The target is a Holliday junction resolvase.

Target sequence: MANPNKRKGTSWETDVRNYLRGKGCDVEALRQLGSLDEGDMVVRSVDGVRFVIEAKNTKRLEIPRYLNEATTECALYASNRGLENSDVFPIAVVKARGKGVEEGWVVFRLEDFAELLNRK

Starting nanobody, numbered sequentially rather than by an antibody scheme: QVQLQESGGGLVQAGGSLRLSCAASGTTDSIDDMGWYRQAPGKERELVAGIYDDGGTKYADSVKSRFTISRDNAKNTVYLQMNSLKPEDTAVYYCAALDLTLRWAFYWGQGTQVTVSS

Structure prediction before any mutation:
């Protein structure tokens, strides 16, 4: 039996990466041999801010869990590279069921969004 | 500021057990995730087990069913019960915590050595 959930994370992650690259965004896929869970990809803004993305396409919409995972992964990503809290932001990118990749949701914690808005 | 202090490491024979503890101190009101990582000589630090504020857990495949993470939120302490230890488990074990007070901050302990002899 084909189970659509078996390919969800990989397929959605690939769709997000390809879409963003097709829009001209600077996207790096994150793969860690042997262990570290630093998120699915990093997108860099033109002024050097990094967004650590957790791509989510699951049966249940569990926003708090997604953002907690994204935050932990972002923190680990930053720690491994000596990056400052103010230069790296966690986001979840969540598939909108029945919609194209362009209608996916970018979800921030409000505190992270406020920090981004106040950044110079 | 959060400080993490590990204890419970040591030398143990293969097949034996150890229980690691990690106590958080300082401004601990907003600690969310806690977890254990390990680093063997010449290897990258790797996740062993994590526990969320709501009690959810995750484990590395190499330690599933042998290790159990738990936490006591009243004491701001996380534990790692390590059973059926193998020489491959030899590493420095680090406690880690995600603190949400400053949007996010990630803290590491100093590490505790676990050595499993054959």
């Amino acid at each position: 039996m084909a189970n659509p959930n078996k390919r969800k994370g990989t397929s959605w992650e690939t769709d997000v990466r390809n879409y963003l690259r097709g829009k001209g965004c600077d996207v790096e896929a994150l793969r860690q041999l042997g262990s570290l869970d630093e998120g699915d990809m990093v997108v860099r803004s033109v002024d050097g801010v990094r967004f650590v993305i957790e791509a989510k396409n699951t049966k249940r919409l569990e926003i708090p869990r997604y953002l907690n995972e994204a935050t932990t992964e972002c923190a680990l990503y930053a720690s491994n590279r000596g990056l400052e809290n103010s230069d790296v932001f966690p986001i979840a990118v969540v598939k909108a069921r029945g919609k194209g990749v362009e209608e996916g949701w970018v979800v921030f914690r409000l505190e992270d969004f406020a920090e981004l808005l106040n950044r110079k | 500021q959060v400080q993490l202090q590990e204890s419970g490491g040591g030398l143990v024979q293969a097949g034996g057990s150890l229980r690691l503890s990690c106590a958080a101190s300082g401004t601990t009101d907003s600690i969310d995730d806690m977890g254990w990582y390990r680093q063997a000589p010449g290897k990258e630090r790797e996740l062993v087990a994590g526990i969320y504020d709501d009690g959810g857990t995750k484990y590395a495949d190499s330690v599933k069913s042998r290790f159990t993470i738990s936490r006591d939120n009243a004491k701001n302490t996380v534990y790692l019960q390590m059973n059926s230890l193998k020489p491959e488990d030899t590493a420095v074990y680090y406690c880690a915590a995600l603190d949400l007070t400053l949007r996010w901050a990630f803290y590491w302990g100093q590490g505790t050595q676990v050595t499993v002899s054959s």

All structures and binding effects described here are computed predictions, not measurements.

## Trial 1

The predicted effect of D54E, L98V and R103G is much weaker binding than in the starting nanobody, which remains the template, the best design so far. No reliable pose emerges. In the template, CDR2's Asp54 pairs with target Arg65, and CDR3's Leu98 rests on target Thr71 and Thr72. Arg103, also in CDR3, forms a salt bridge with target Asp112 and hydrogen bonds with Asn85 and Val88. Glycine cannot replace that side chain, making it the leading suspect.

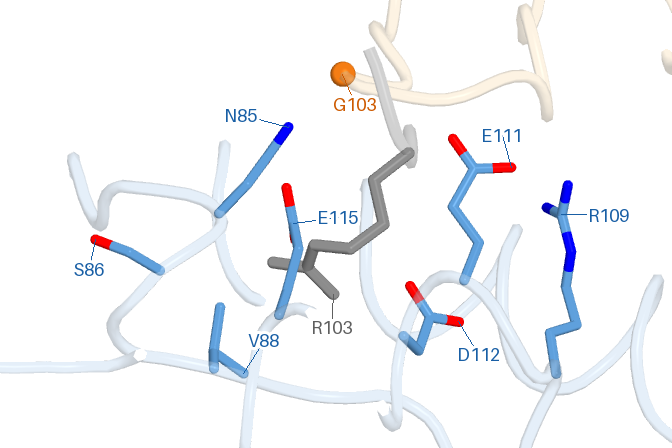
R103G beside target Asn85, Val88 and Asp112, with the old side chain gray, the new residue orange and the target's residues blue. In every panel, a dashed line is a polar contact in that particular model; the text counts only contacts that most of the models share.

## Trial 2

When L98V is modeled alone, the complex is about as stable, so the template stays. The shorter valine keeps target Thr72 but loses Thr71, which binder Leu100 picks up. L98V alone therefore cannot account for trial 1.

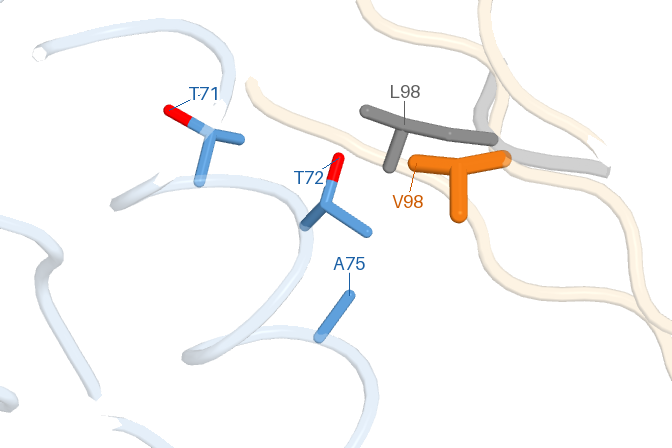
L98V with target Thr71, Thr72 and Ala75.

## Trial 3

The predicted affinity conferred by Y52H, L100F and W104H falls far below the template's, and the pose is uncertain. In the template, CDR2's Tyr52 lies against target Arg65, while CDR3's Leu100 only grazes the surface. Trp104 nestles among target Thr71, Cys74, Ala75, Ala78 and Pro90. A smaller, more polar histidine may fill that site poorly, though the mutations are not separated.

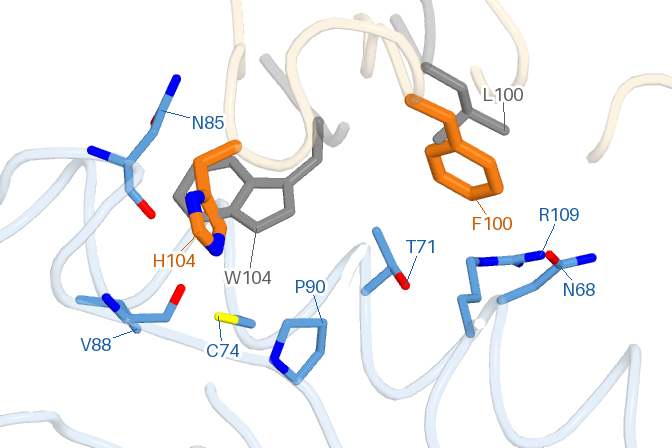
W104H and L100F with target Thr71, Cys74, Pro90 and Arg109.

## Trial 4

D32I with F106L is predicted to strengthen binding, and this design becomes the template. In CDR1, Ile32 settles against target Asn68, which the aspartate hardly reached. In CDR3, Leu106 covers target Ala75 and Leu76 just as phenylalanine did. The added packing points toward Ile32, but either mutation could contribute.

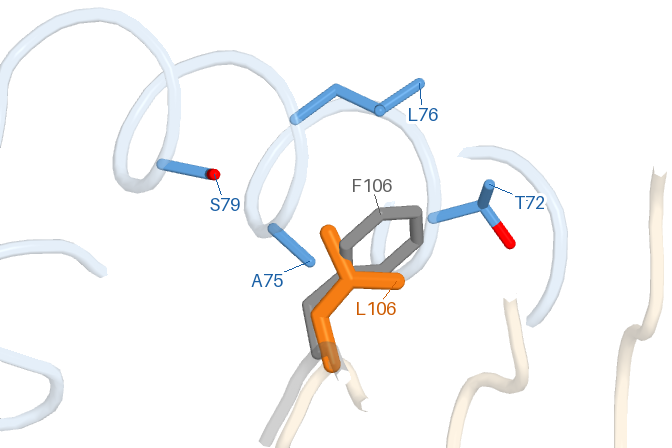
F106L with target Ala75 and Leu76.

## Trial 5

Modeling D33S stabilizes the complex, and the template takes it on. This CDR1 position hydrogen bonds to target Thr72 with either residue. Nearby, binder Tyr52 and Asp53 gain contacts with target Asn68, and Asp54 packs against Arg65. A small, neutral serine may let CDR2 sit closer while keeping the hydrogen bond.

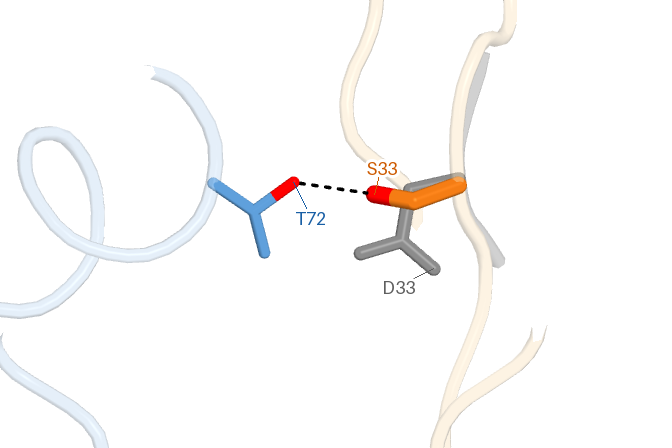
D33S with target Thr72.

## Trial 6

With D54M, R103F and L106Y, predicted affinity trails the template's by a wide margin. Binder Met54 touches target Pro64 and Arg65 but cannot form the salt bridge. Phe103 still lies against target Phe89 and Asp112, yet loses arginine's hydrogen bonds and charge pairing. Tyr106 keeps leucine's contacts. Packing alone seems a poor substitute for these polar interactions.

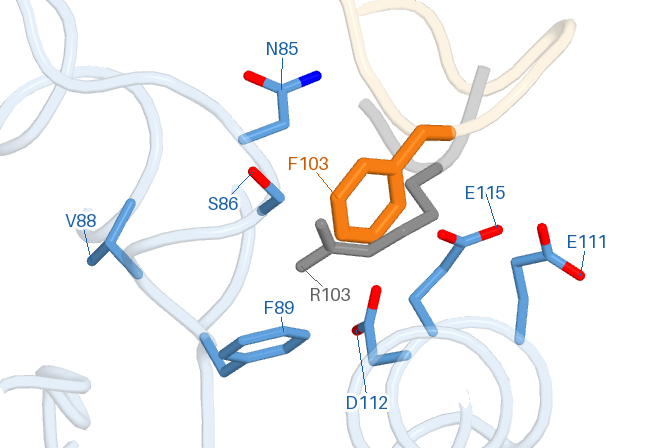
R103F with target Asn85, Phe89, Asp112 and Glu115.

## Trial 7

The expected effect of Y52R, R103N and L106V is far weaker binding, with no dependable pose. Binder Tyr52 had been lying on target Asn68 and Glu69, and Leu106 on Ala75 and Leu76. Asn103 is short and uncharged, so it probably cannot serve the acidic patch of target Glu111, Asp112 and Glu115, although all three mutations may hurt.

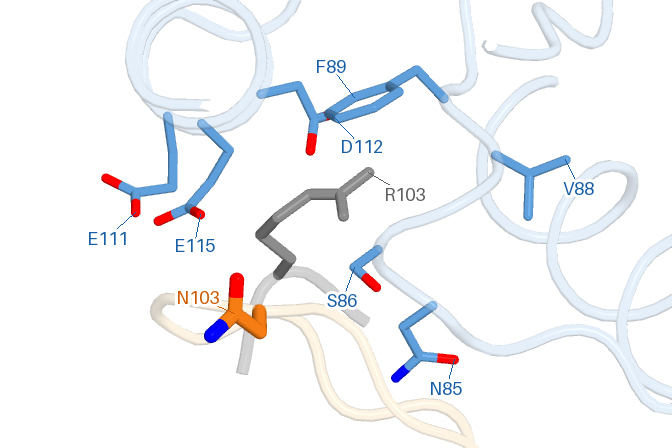
R103N with target Glu111, Asp112 and Glu115.

## Trial 8

When D29S and W104Y are modeled, stability is essentially unchanged, and neither is kept. CDR1 position 29 has no stable target contact with either residue. Binder Tyr104 retains most of tryptophan's packing, giving up target Ala78 but hydrogen bonding to the Val88 backbone. Neighboring Arg103 loses some contact with target Asn85 and Glu111, perhaps offsetting that gain.

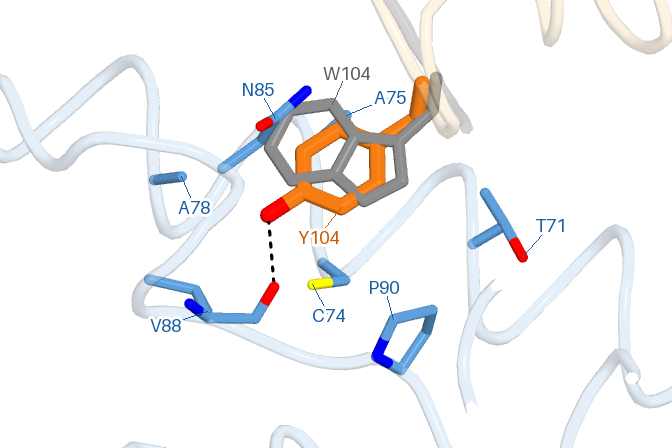
W104Y with target Cys74, Ala78, Val88 and Pro90.

## Trial 9

The computed affinity conferred by D54Y and W104Y roughly equals the template's, so the template stands. Binder Tyr104 behaves as before. Tyr54 gives up the salt bridge to target Arg65 but still packs against it and hydrogen bonds to Glu69. That charge pair appears replaceable when another polar contact takes over.

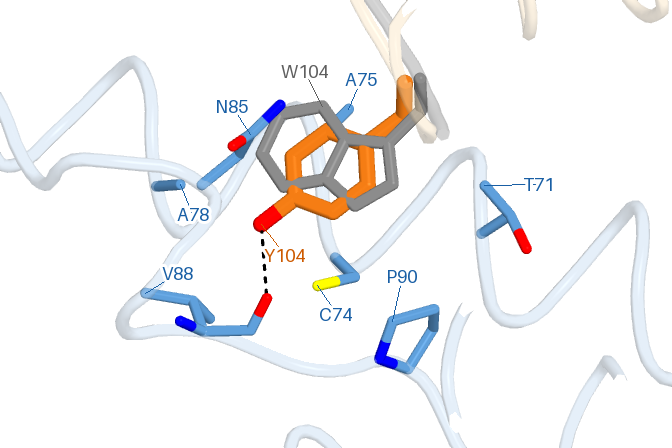
W104Y with target Thr71, Ala75, Asn85 and Val88.

## Trial 10

Y52G with L106N is expected to weaken binding sharply, and the model finds no convincing pose. Glycine removes the binder's ring from target Asn68 and Glu69, while asparagine brings a polar amide to the position facing nonpolar Ala75 and Leu76. Either could be responsible. Binder Arg103 and Trp104, both intact, appear insufficient by themselves.

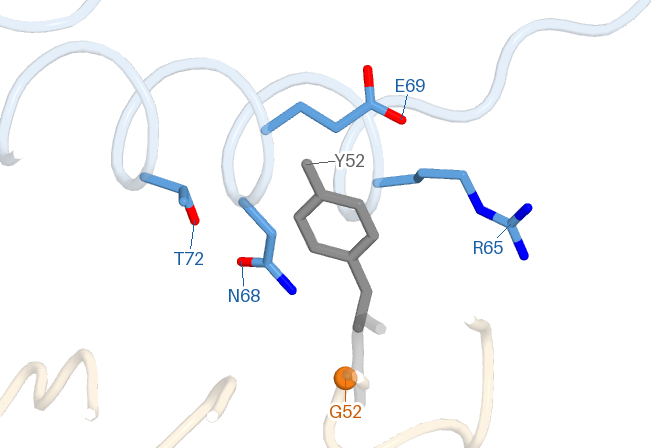
Y52G with target Arg65, Asn68, Glu69 and Thr72.

## Trial 11

Modeled alone, D29S leaves the complex essentially unaffected and is not adopted. The position again makes no lasting target contact. Framework Tyr37 gains a hydrogen bond to target Asp37, without evident benefit.

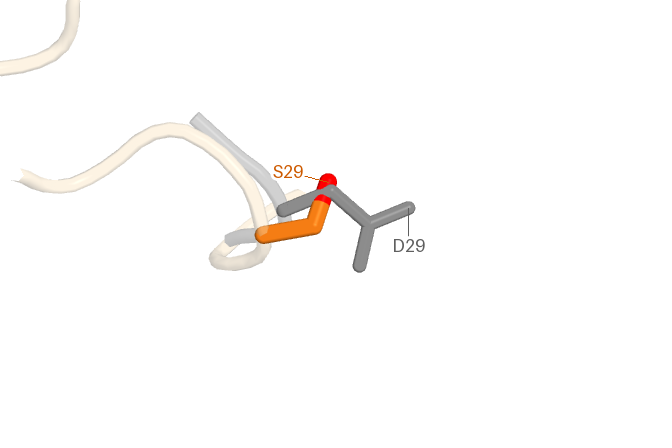
D29S, with no target residue near enough to be drawn.

## Trial 12

The predicted affinity with G56Y and L102T about matches the template's, and both are left behind. In CDR2, Tyr56 reaches target Arg65 and Glu69, but binder Asp54 loses its packing against Arg65. In CDR3, Thr102 keeps leucine's hydrogen bond to target Asn85, presumably because that bond uses the binder's backbone.

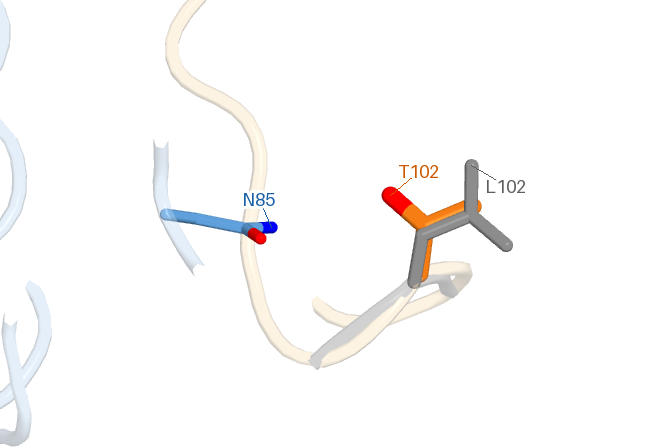
L102T with target Asn85.

## Trial 13

The predicted effect of S33D and G56N is weaker binding, so the template stays. Binder Asp33 still hydrogen bonds to target Thr72 and adds packing, while Asn56 gains contact with Arg65. These contacts do not explain the decline, but it agrees with the preference for serine in trial 5. A negative charge may be unwelcome near target Glu69 and Glu73.

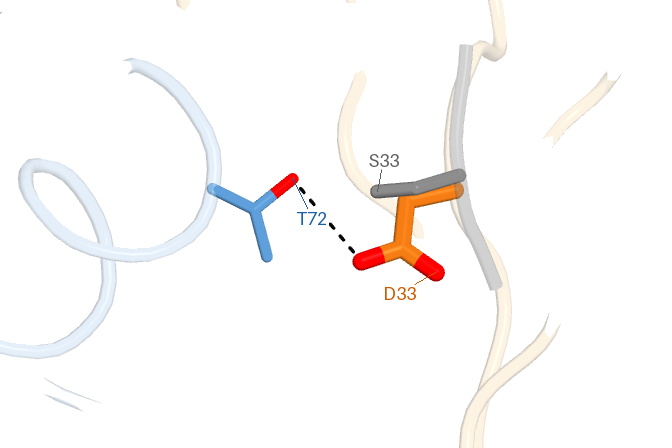
S33D with target Thr72.

## Trial 14

When G56S, L98V and D99S are modeled, the complex is stabilized, and all three enter the template. Binder Val98 trades target Thr71 for Ala75 and keeps Thr72. Ser56 only brushes target Arg65, and CDR3 position 99 has no steady contact before or after. Binder Ile32 gains packing on target Thr71, as do Ser33 and Tyr52 on Thr72. Since L98V was neutral earlier, the serines may help indirectly, perhaps by removing a charge or adjusting the loops.

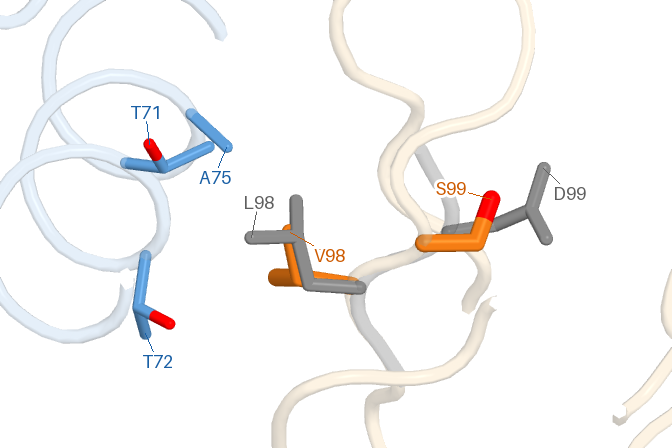
L98V and D99S with target Thr71, Thr72 and Ala75.

## Trial 15

The affinity predicted for D54N, V98N and L100F trails the template's. Binder Asn54 loses the salt bridge and nearly all contact with target Arg65, and the polar Asn98 loses Ala75. Phe100 keeps target Arg109 and adds Thr71, apparently too little to compensate.

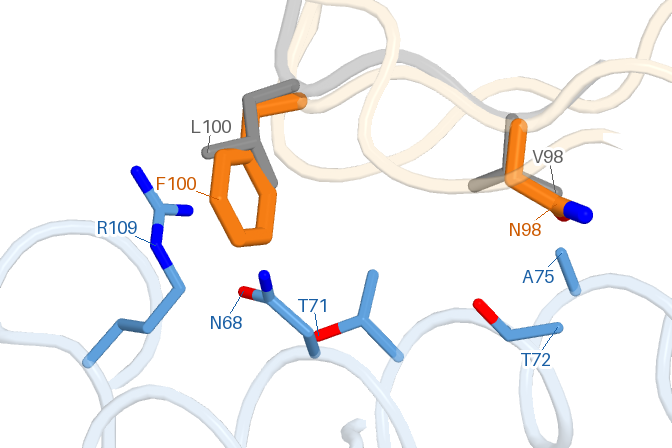
L100F and V98N with target Thr71, Thr72, Ala75 and Arg109.

## Trial 16

S56T with Y59E is expected to make binding neither stronger nor weaker, and the template is unchanged. Both sit at the margin of the interface in CDR2. Thr56, like serine, just skims target Arg65, and position 59 has no consistent contact with either side chain.

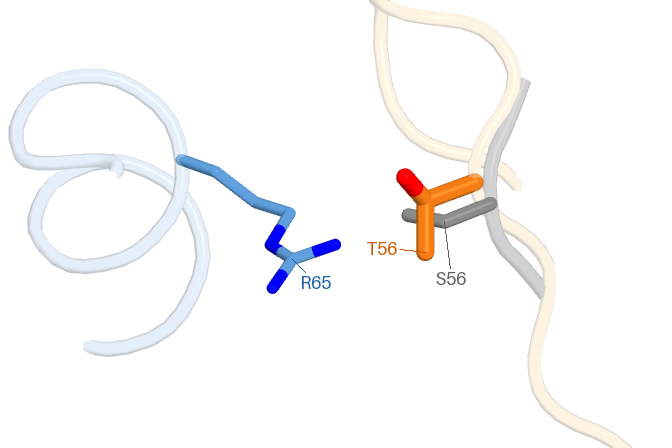
S56T with target Arg65.

## Trial 17

Modeling I32Q destabilizes the complex, so isoleucine stays. Binder Gln32 keeps target Asn68 but loses Thr71, and Ser33 and Tyr52 lose their packing on Thr72. This single mutation suggests that a branched, nonpolar side chain here helps seat its neighbors.

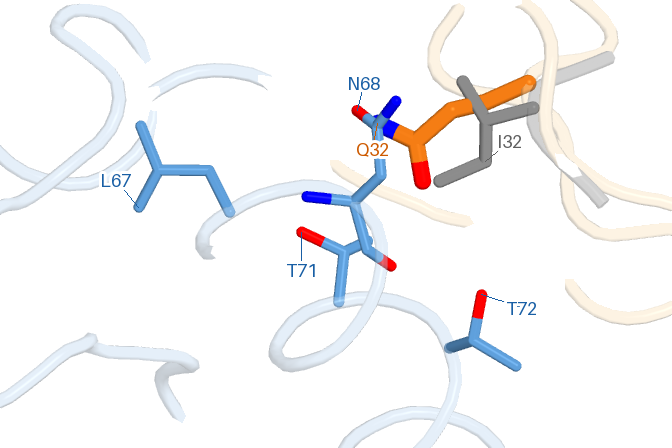
I32Q with target Asn68, Thr71 and Thr72.

## Trial 18

The computed affinity conferred by M34T, L102G and W104Y is level with the template's, and none is kept. CDR1 position 34 stays off the target, and even glycine at 102 preserves the backbone bond to target Asn85. Binder Tyr104 again gains its bond to target Val88 while Arg103 loses one to Asn85.

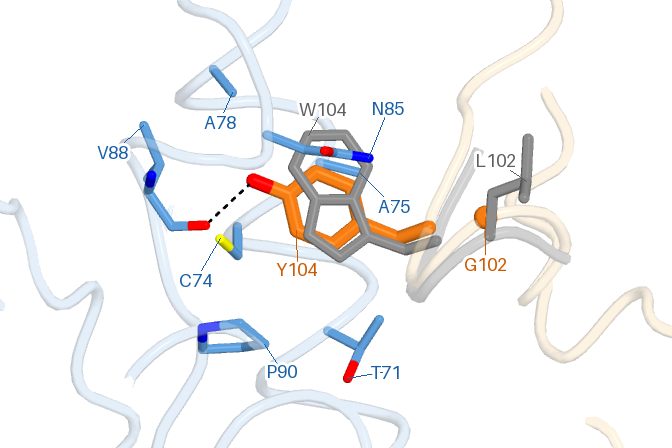
W104Y and L102G with target Cys74, Asn85, Val88 and Pro90.

## What the target favors

The best design comes from trial 14 and carries D32I, D33S, G56S, L98V, D99S and F106L. It is predicted to bind far better than the starting nanobody, with a confidently modeled interface.

Final sequence: QVQLQESGGGLVQAGGSLRLSCAASGTTDSIISMGWYRQAPGKERELVAGIYDDGSTKYADSVKSRFTISRDNAKNTVYLQMNSLKPEDTAVYYCAAVSLTLRWALYWGQGTQVTVSS

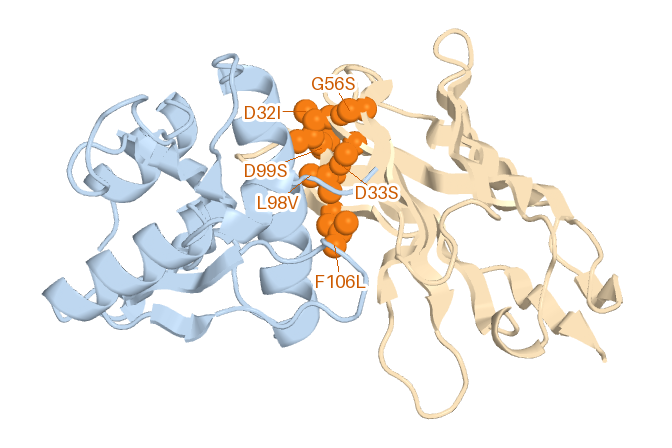
The whole final complex, with the target pale blue, the binder pale orange and side chains that differ from the start as orange spheres.

The predictions favor a CDR3 anchored by two neighbors. Arg103 brings positive charge and hydrogen bond donors to target Asp112, Asn85 and Val88. Position 104 suits a large aromatic, tryptophan or tyrosine, against target Cys74, Ala75 and Pro90.

Along the target helix from Asn68 to Leu76, they favor nonpolar packing from binder Ile32, Val98 or Leu98, and Leu106, together with the Tyr52 ring and a small, neutral hydroxyl at 33. Target Arg65 is served by binder Asp54, or by a tyrosine that also reaches Glu69. Binder positions 29, 34, 59 and 102 tolerate the substitutions tried.

The predictions argue most directly against aspartate at binder position 33 and glutamine at 32. Replacing Arg103 or Tyr52, putting histidine at 104, or placing asparagine at 54, 98 or 106 also looks risky, although each was tried only alongside other mutations.